# Designing a minibinder against the toxin RelE

The binder covers a surface of RelE, an addiction module toxin from Bacillales, that centres on an exposed β-strand. On one side lie helices bearing acidic and hydrophobic side chains; on the other lies a patch with a pair of tyrosines.

Target sequence, possibly one domain of the protein: MSEGEIEQSRKFVELSSFTSAWRQLGLTEDDLLELETILMKSPKAAPVIRGTGGLRKIRFAPSHTNKGKSGSYRVTYLDIDQEFLIILLVVFNKSESDNLSQAERNNLKKIVERLKTYYGGD

Starting binder, 70 residues: MVESPSEVIEIIERMLESGDPGKAVEIEISPEMFAKLLKALPPDLFDNFIIRYVEREGEPGELTIRRRKR

Predicted starting complex, target first:
């Protein structure tokens, strides 16, 4: 029996930072639906960012790139699988950000711990 | 303003009856009410929807419910 692999439905939470960045990057509602579908199929496929307590980073290339510019984005998210919940934290363009500093990773770890407490405290 | 999870569940049930894929309903809901909704939402029901909560600092957040395109 296939346990949970393909039908791992998830609910989604967007932090305000994610919503703002998504809009600033010109990404659309259809792009977001595409991302969410990808994440529901494989919530744990993307690697965990070292030192963040479980934050994952997925490469995302929206299908609707009609403008002649290739879009390649990174989305950071937290999968709280006991609650069937994915929290979308940040999105950025590859050309705008390369790597997170240790200080940034430490800050993300604190945010992740808070989110786990607030949303995963069942 | 939503005062119980059953109000949201009724909205979802009406959306199922319409059968209109891609339509979205947007509801202002407190983080506390969203947490109650998470516990109350039947698994079979949310499998047919994308359910998204957008946090807002110092305000109720926005719940979006959209029927999944299959």
């Amino acid at each position: 029996m296939s346990e949970g692999e393909i039908e791992q439905s998830r609910k989604f939470v967007e932090l305000s930072s994610f919503t703002s960045a998504w809009r600033q990057l010109g990404l659309t509602e259809d792009d977001l639906l595409e991302l969410e579908t990808i994440l529901m199929k494989s919530p744990k496929a993307a690697p965990v960012i070292r030192g963040t307590g479980g934050l994952r980073k997925i490469r995302f290339a929206p299908s609707h790139t009609n403008k002649g510019k290739s879009g390649s984005y990174r989305v950071t998210y937290l999968d709280i699988d006991q609650e069937f919940l994915i929290i979308l934290l940040v999105v950025f363009n590859k050309s705008e950000s390369d790597n997170l500093s240790q200080a940034e990773r430490n800050n993300l770890k604190k945010i992740v711990e808070r989110l786990k407490t607030y949303y995963g405290g069942d | 303003m939503v005062e119980s999870p059953s109000e949201v569940i009724e909205i979802i049930e009406r959306m199922l009856e319409s059968g209109d894929p891609g339509k979205a309903v947007e509801i202002e809901i407190s983080p506390e009410m969203f947490a109650k909704l998470l516990k109350a939402l039947p698994p079979d029901l949310f499998d047919n929807f994308i359910i998204r909560y957008v946090e807002r600092e110092g305000e109720p957040g926005e719940l979006t419910i959209r029927r999944r395109k299959r």

The binder's second strand pairs with the target's strand through backbone hydrogen bonds to Phe12 and Glu14. The binder's second helix lies against target Val13, Tyr118 and Tyr119, while its third strand faces target Glu29 and Leu33.

All structures and outcomes here are computed predictions, and none has been checked by experiment. Each variant carries mutations in the binder and is compared with the template, the best design up to that point.

## 1. R66S

R66S is predicted to weaken binding. Binder Arg66, on the third strand, forms a salt bridge with target Glu29 and lies against Leu33. The variant cannot be placed confidently on the target, plausibly because serine has neither the charge nor the reach for this role.

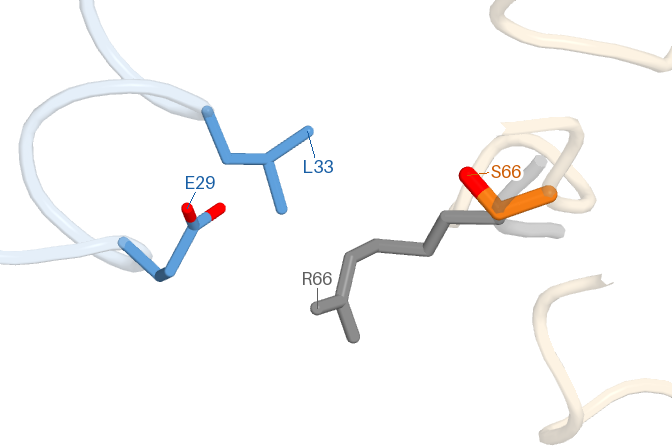
R66S beside target Glu29 and Leu33, with the old side chain in gray, the new one in orange and target residues in blue. The close-ups each come from a single predicted structure, whose polar contacts are dashed; the text goes by what most predictions agree on, which may be fewer bonds.

## 2. I50V, R52Q and E55K

Together, I50V, R52Q and E55K are predicted to impair binding. In the template, binder Ile50 rests on target Leu33 and Met40; binder Arg52 forms salt bridges with target Glu14, Glu29 and Glu36; and binder Glu55 hydrogen-bonds to target Tyr119. No reliable complex emerges. Removing a positive charge from that acidic cluster is a likely cost, though the mutations cannot be separated.

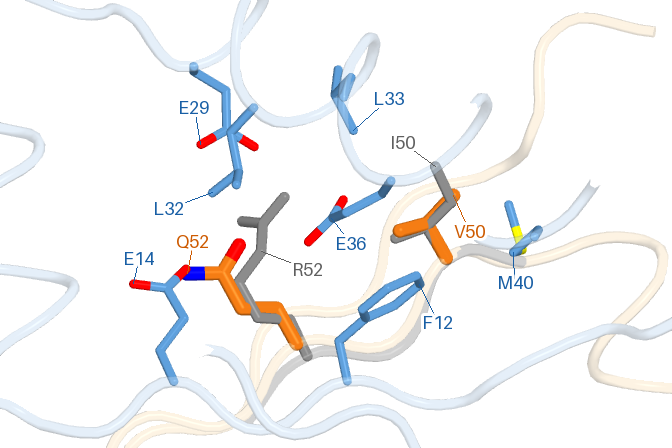
R52Q and I50V, overlaid on the template's pose, near target Phe12, Glu14, Glu29, Leu33, Glu36 and Met40.

## 3. F34V, L41Y and R52I

The combination of F34V, L41Y and R52I is predicted to weaken binding. Binder Phe34 covers target Val13 and Tyr119, which the smaller valine would struggle to do, while the binder's loop residue Leu41 only grazes target Lys11. Isoleucine cannot reproduce the salt bridges of binder Arg52. The variant's position is uncertain, and any of these changes could contribute.

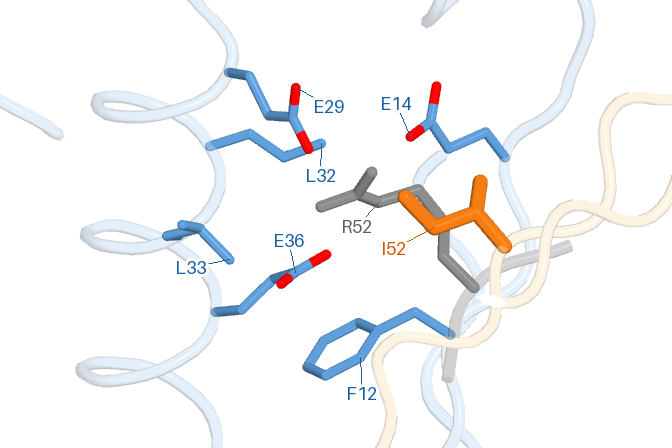
R52I among target Phe12, Glu14, Glu29, Leu32, Leu33 and Glu36.

## 4. D47S

D47S is predicted to strengthen binding greatly. Binder Asp47, in the third helix, hydrogen-bonds to target Ser9, whereas serine merely brushes Met1 and Ser9. Elsewhere, binder Pro43 gains contact with target Ile6 and binder Ile50 with target Glu36, while binder Pro31 leaves target Tyr118.

These shifts do not readily explain so large a gain. Perhaps a small, neutral residue avoids the cost of partly burying a carboxylate. This variant becomes the template.

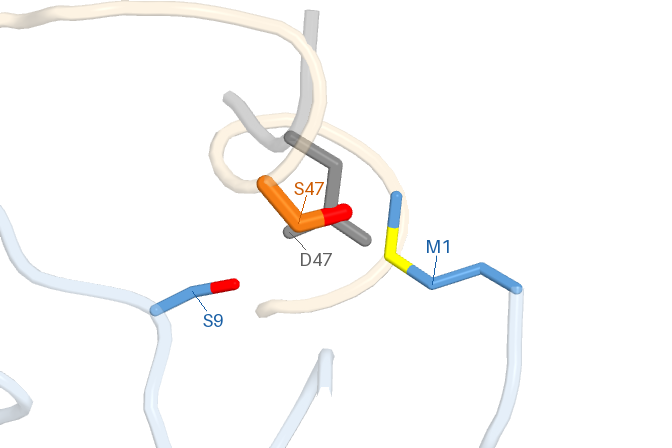
D47S beside target Met1 and Ser9.

## 5. E26K

With E26K, predicted binding is essentially unchanged. Binder position 26 lies on the first strand, where neither glutamate nor lysine makes a lasting contact with the target, which probably explains why charge reversal is tolerated. The template keeps Glu26.

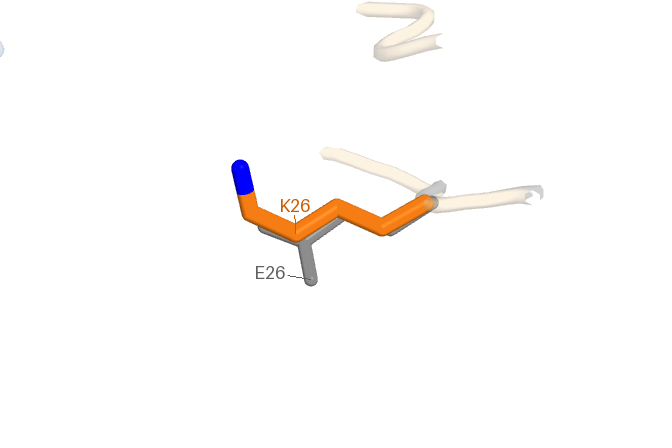
E26K, with no target residue near enough to be drawn.

## 6. P43A

Replacing binder Pro43 with alanine is predicted to impair binding. The proline, near the start of the third helix, sits against target Ile6 and Phe84; alanine keeps neither contact. The ring may supply both a fitting nonpolar surface and a rigid start to the helix.

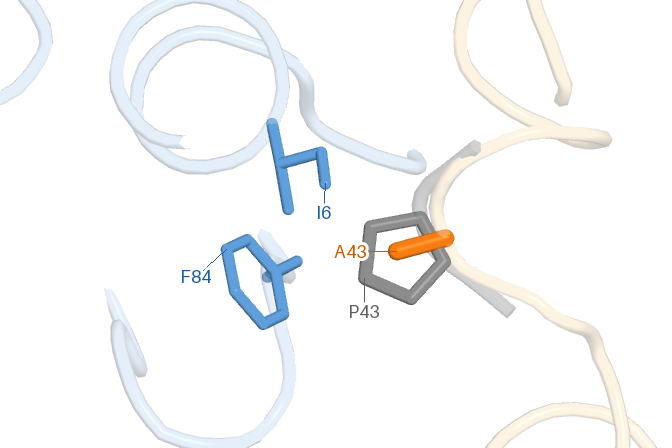
P43A beside target Ile6 and Phe84.

## 7. F34W

F34W leaves predicted binding about where it was. In the binder's second helix, tryptophan covers target Val13 and Tyr119 just as phenylalanine does, although binder Lys39 loses its salt bridge to target Glu83. The site appears to accept either aromatic ring, and the template stays as it is.

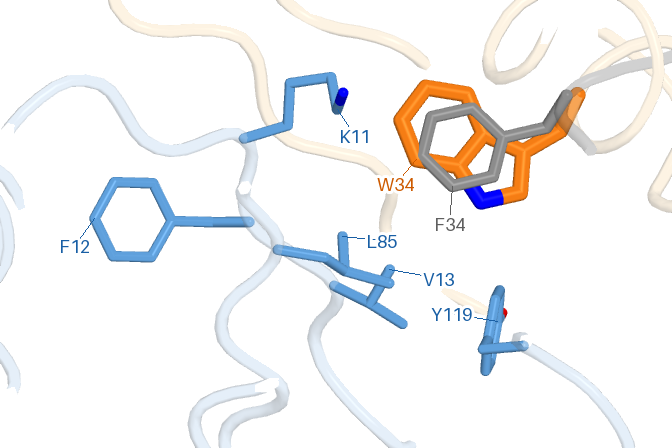
F34W among target Lys11, Phe12, Val13, Leu85 and Tyr119.

## 8. R52L, E55L and R70E

R52L, E55L and R70E together are predicted to weaken binding severely. The binder shifts on the target. Its Leu52 lies against target Glu14, Leu15 and Ser16, with no salt bridges. Binder Leu55 touches target Leu115, giving up the hydrogen bonds to Glu14 and Tyr119, and binder Glu70 loses the arginine's contact with target Met1. The new nonpolar contacts seem a poor substitute for polar ones that may hold the strands in register.

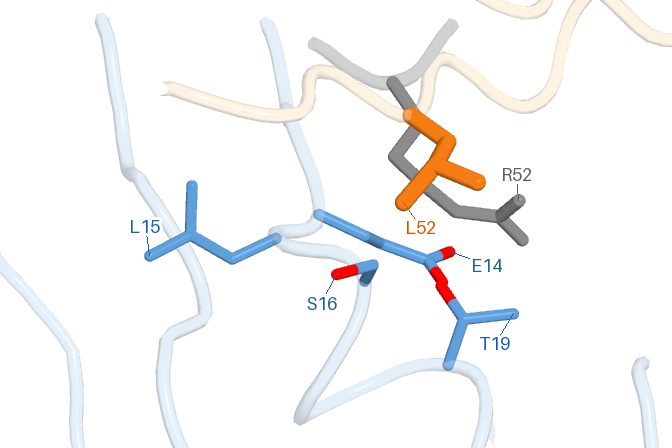
R52L near target Glu14, Leu15, Ser16 and Thr19, with the old binder overlaid on the new pose.

## 9. L38F, R52L and V54Q

A large loss of binding is predicted for L38F, R52L and V54Q. Binder Leu38 fits against target Lys11, Leu85 and Tyr119, and binder Val54 against target Glu14 and Thr19. Larger replacements may crowd these sites, and the charge of binder Arg52 is again missing. The model finds no dependable arrangement, so the cause remains uncertain.

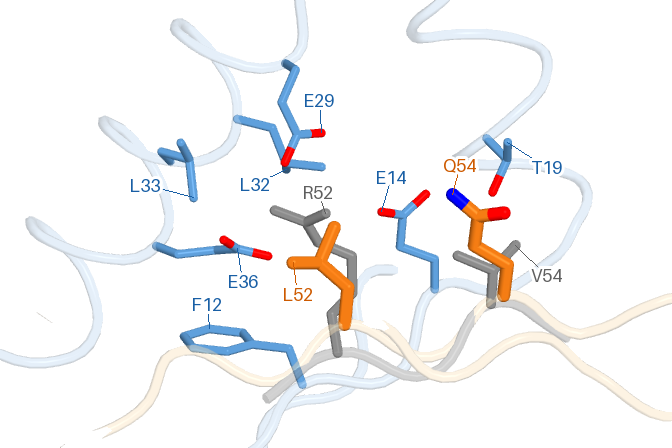
R52L and V54Q, overlaid on the template's pose, near target Phe12, Glu14, Thr19, Glu29 and Glu36.

## 10. S47W, Y53E and E55F

Introducing S47W, Y53E and E55F is predicted to impair binding sharply. Binder Tyr53 and Glu55 make backbone hydrogen bonds to the target's strand, and the variant has no well-defined placement. Glutamate favors β-structure less than tyrosine does, phenylalanine lacks the polar tip that bonds to target Tyr119, and tryptophan adds bulk near target Ser9. Any of these could matter.

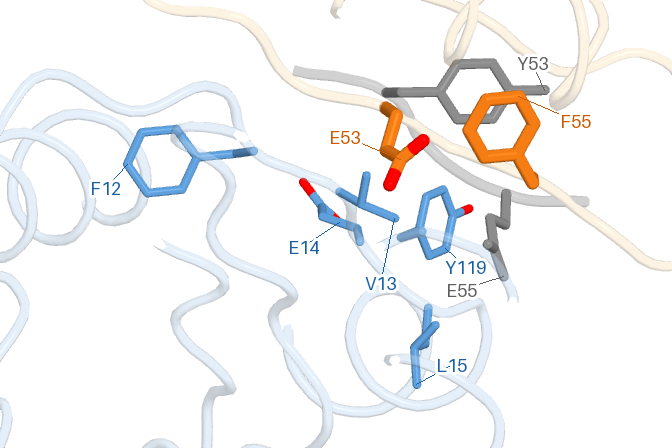
E55F and Y53E, overlaid on the template's pose, beside target Phe12, Val13, Glu14, Leu15 and Tyr119.

## 11. A35L

A35L is predicted to improve binding. Binder Ala35, in the second helix, makes no persistent contact, but leucine reaches target Tyr118 and Tyr119. Aromatic rings offer broad surfaces to an aliphatic side chain, so the gain probably comes from burying more nonpolar area. Leu35 joins Ser47 in the template.

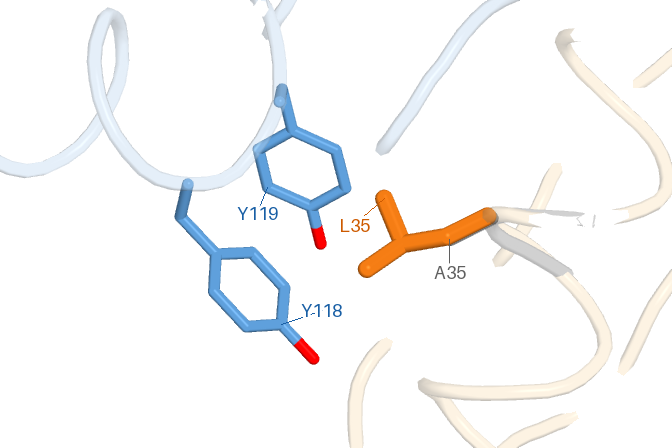
A35L beside target Tyr118 and Tyr119.

## 12. E26K, F34W and L38Q

Combining E26K, F34W and L38Q is predicted to strengthen binding. Binder Lys26 stays clear of the target, while binder Trp34 covers target Val13 and Tyr119 and now hydrogen-bonds to the tyrosine. Where binder Leu38 lay against target Lys11 and Leu85, glutamine hydrogen-bonds to Lys11 and Glu83. Binder Lys39 also gains a hydrogen bond to the backbone of target Tyr119.

An amide, both donor and acceptor, suits a site between opposite charges. E26K and F34W each made little difference on an earlier template, but L38Q is never tried alone, so the gain belongs to the set. All three are carried forward.

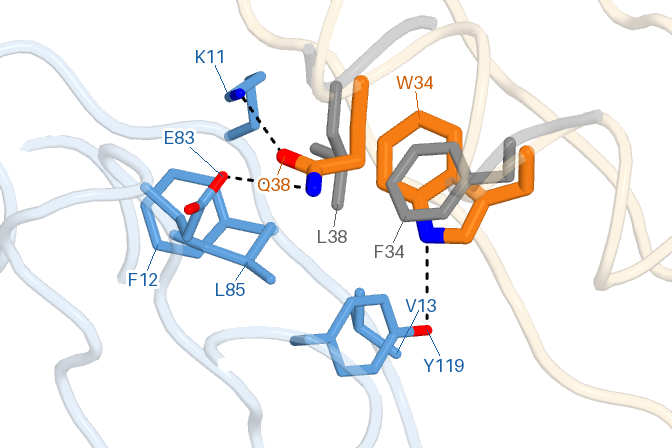
F34W and L38Q among target Lys11, Val13, Glu83, Leu85 and Tyr119.

## 13. P43R

P43R is predicted to weaken binding. Arginine keeps the proline's contact with target Phe84, reaches Ile6 and forms a salt bridge with Glu7, while binder Ile50 loses target Met40. The added contacts do not account for the result. Since alanine also fares worse here, proline's rigidity may matter more than reach.

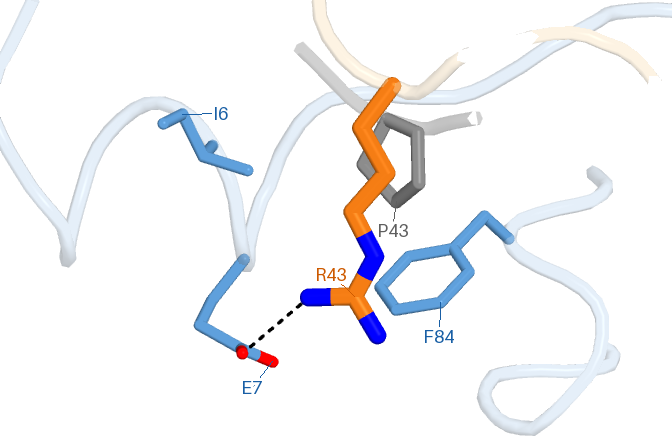
P43R near target Ile6, Glu7 and Phe84.

## 14. P43R, F46L and Y53F

Joining P43R with F46L and Y53F is predicted to impair binding. Binder Arg43 still touches target Phe84, and binder Phe53 preserves the strand pairing while adding contact with target Val13. However, binder Phe46 spans target Ser9, Lys11 and Phe84, and leucine retains only Lys11. Because P43R is unfavorable alone, the effects of the other mutations are unclear.

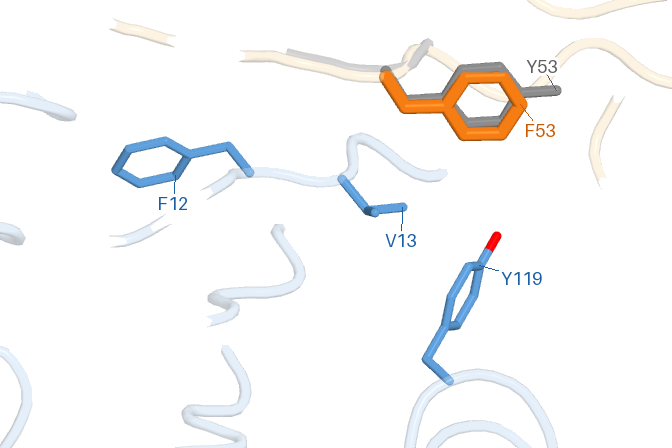
Y53F beside target Phe12, Val13 and Tyr119.

## 15. V54T

V54T has no appreciable effect on predicted binding. On the binder's second strand, threonine meets target Glu14 and Thr19 as valine does. Both are β-branched and similar in size, suggesting that shape matters more here than polarity. The template retains Val54.

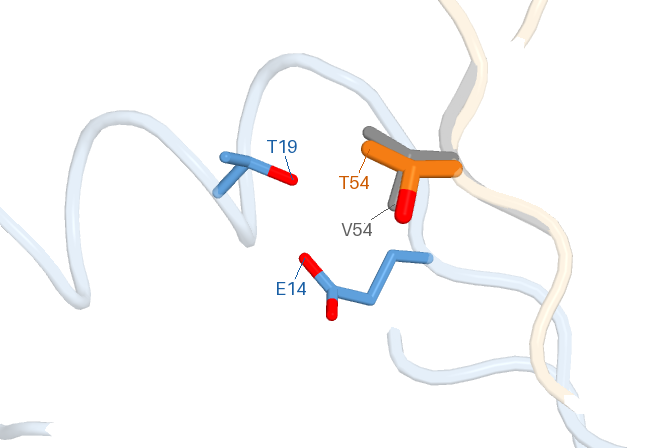
V54T beside target Glu14 and Thr19.

## 16. P43R, F46L and V54T

The set P43R, F46L and V54T is predicted to weaken binding. Binder Arg43 and Thr54 keep their predecessors' contacts, while binder Leu46 touches target Ser9 and Lys11 but again misses Phe84. The lost aromatic contact may contribute, although P43R could explain the decline by itself.

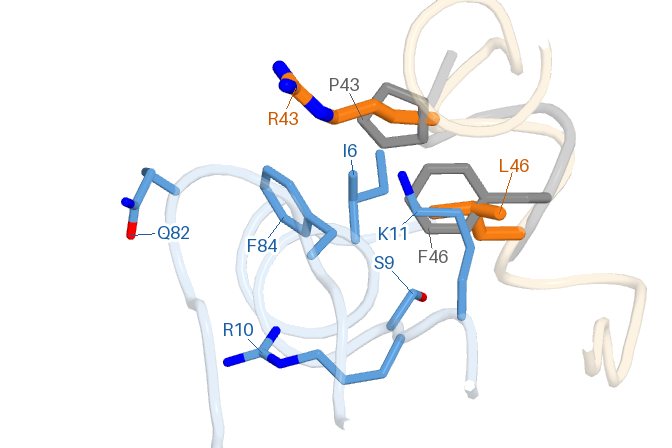
F46L and P43R near target Ile6, Ser9, Arg10, Lys11, Gln82 and Phe84.

## 17. R66H

Histidine in place of binder Arg66 is predicted to impair binding. It remains against target Leu33 but forms no salt bridge with Glu29. Histidine is shorter than arginine and mostly uncharged at neutral pH, so this result, like that of R66S, suggests a need for a long, positive side chain.

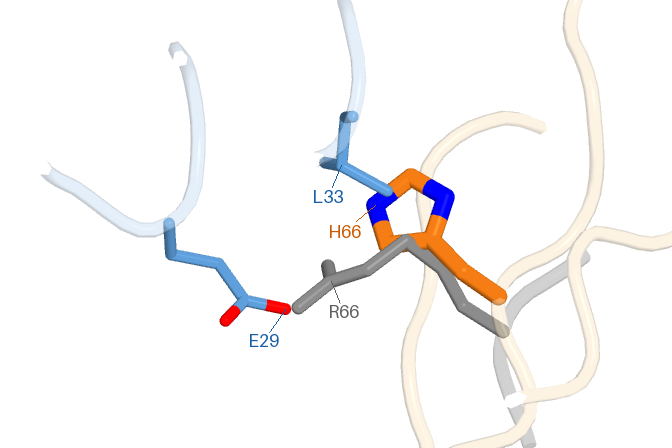
R66H beside target Glu29 and Leu33.

## 18. L41Q

L41Q is predicted to weaken binding markedly. Binder Leu41, in the loop between the second and third helices, hardly reaches target Lys11, and glutamine makes no stable contact. The larger changes are nearby: binder Gln38 loses a hydrogen bond to target Lys11, and binder Phe46 leaves target Ser9 and Phe84. Leucine may support the binder's own packing and so position these neighbours.

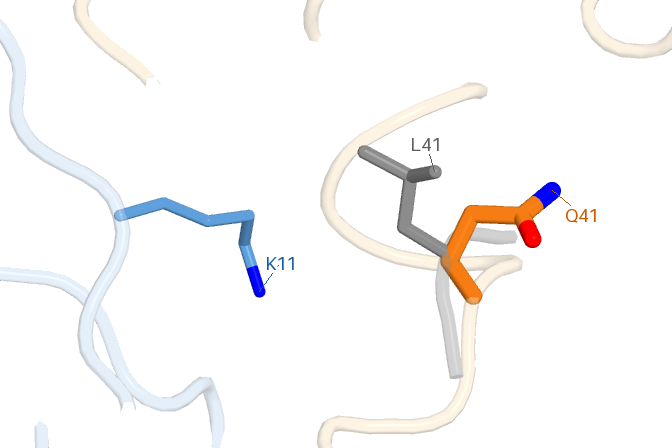
L41Q beside target Lys11.

## The final design

The best design is variant 12, which carries E26K, F34W, A35L, L38Q and D47S. Its interface is modelled with confidence, and it is predicted to bind much more strongly than the starting design.

Final sequence: MVESPSEVIEIIERMLESGDPGKAVKIEISPEMWLKLQKALPPDLFSNFIIRYVEREGEPGELTIRRRKR

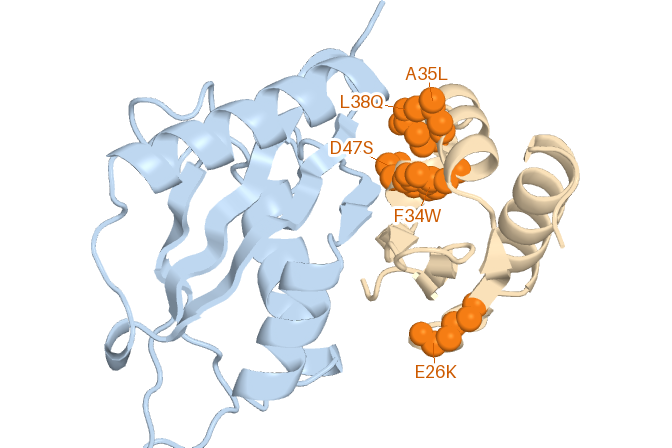
The final complex, with the target in pale blue, the binder in pale orange and side chains that differ from the start as orange spheres.

## What this target wants from a binder

The predictions favor a binder strand whose residues 51, 53 and 55 pair with the backbone of target Phe12 and Glu14. Beside it, they favor long, positive side chains: binder Arg52 among target Glu14, Glu29 and Glu36, and binder Arg66 against target Glu29. Every variant lacking Arg52 fares worse, though each also carries other mutations. Binder Ile50 covers target Leu33 and Met40, and position 54 accepts valine or threonine.

On the binder's second helix, the preferred pattern is an aromatic ring at 34 and leucine at 35, covering the patch formed by target Val13, Tyr118 and Tyr119. The best design also has glutamine at 38, between target Lys11 and Glu83, and lysine at 39, paired with that glutamate. On the third helix, the models favor Pro43 and Phe46 against target Phe84, with serine rather than aspartate at 47.

The changes to avoid, on these predictions, are removing the charge of binder Arg52 or Arg66, replacing Pro43, altering several residues of the paired strand at once, and making Leu41 polar, even though it scarcely touches the target.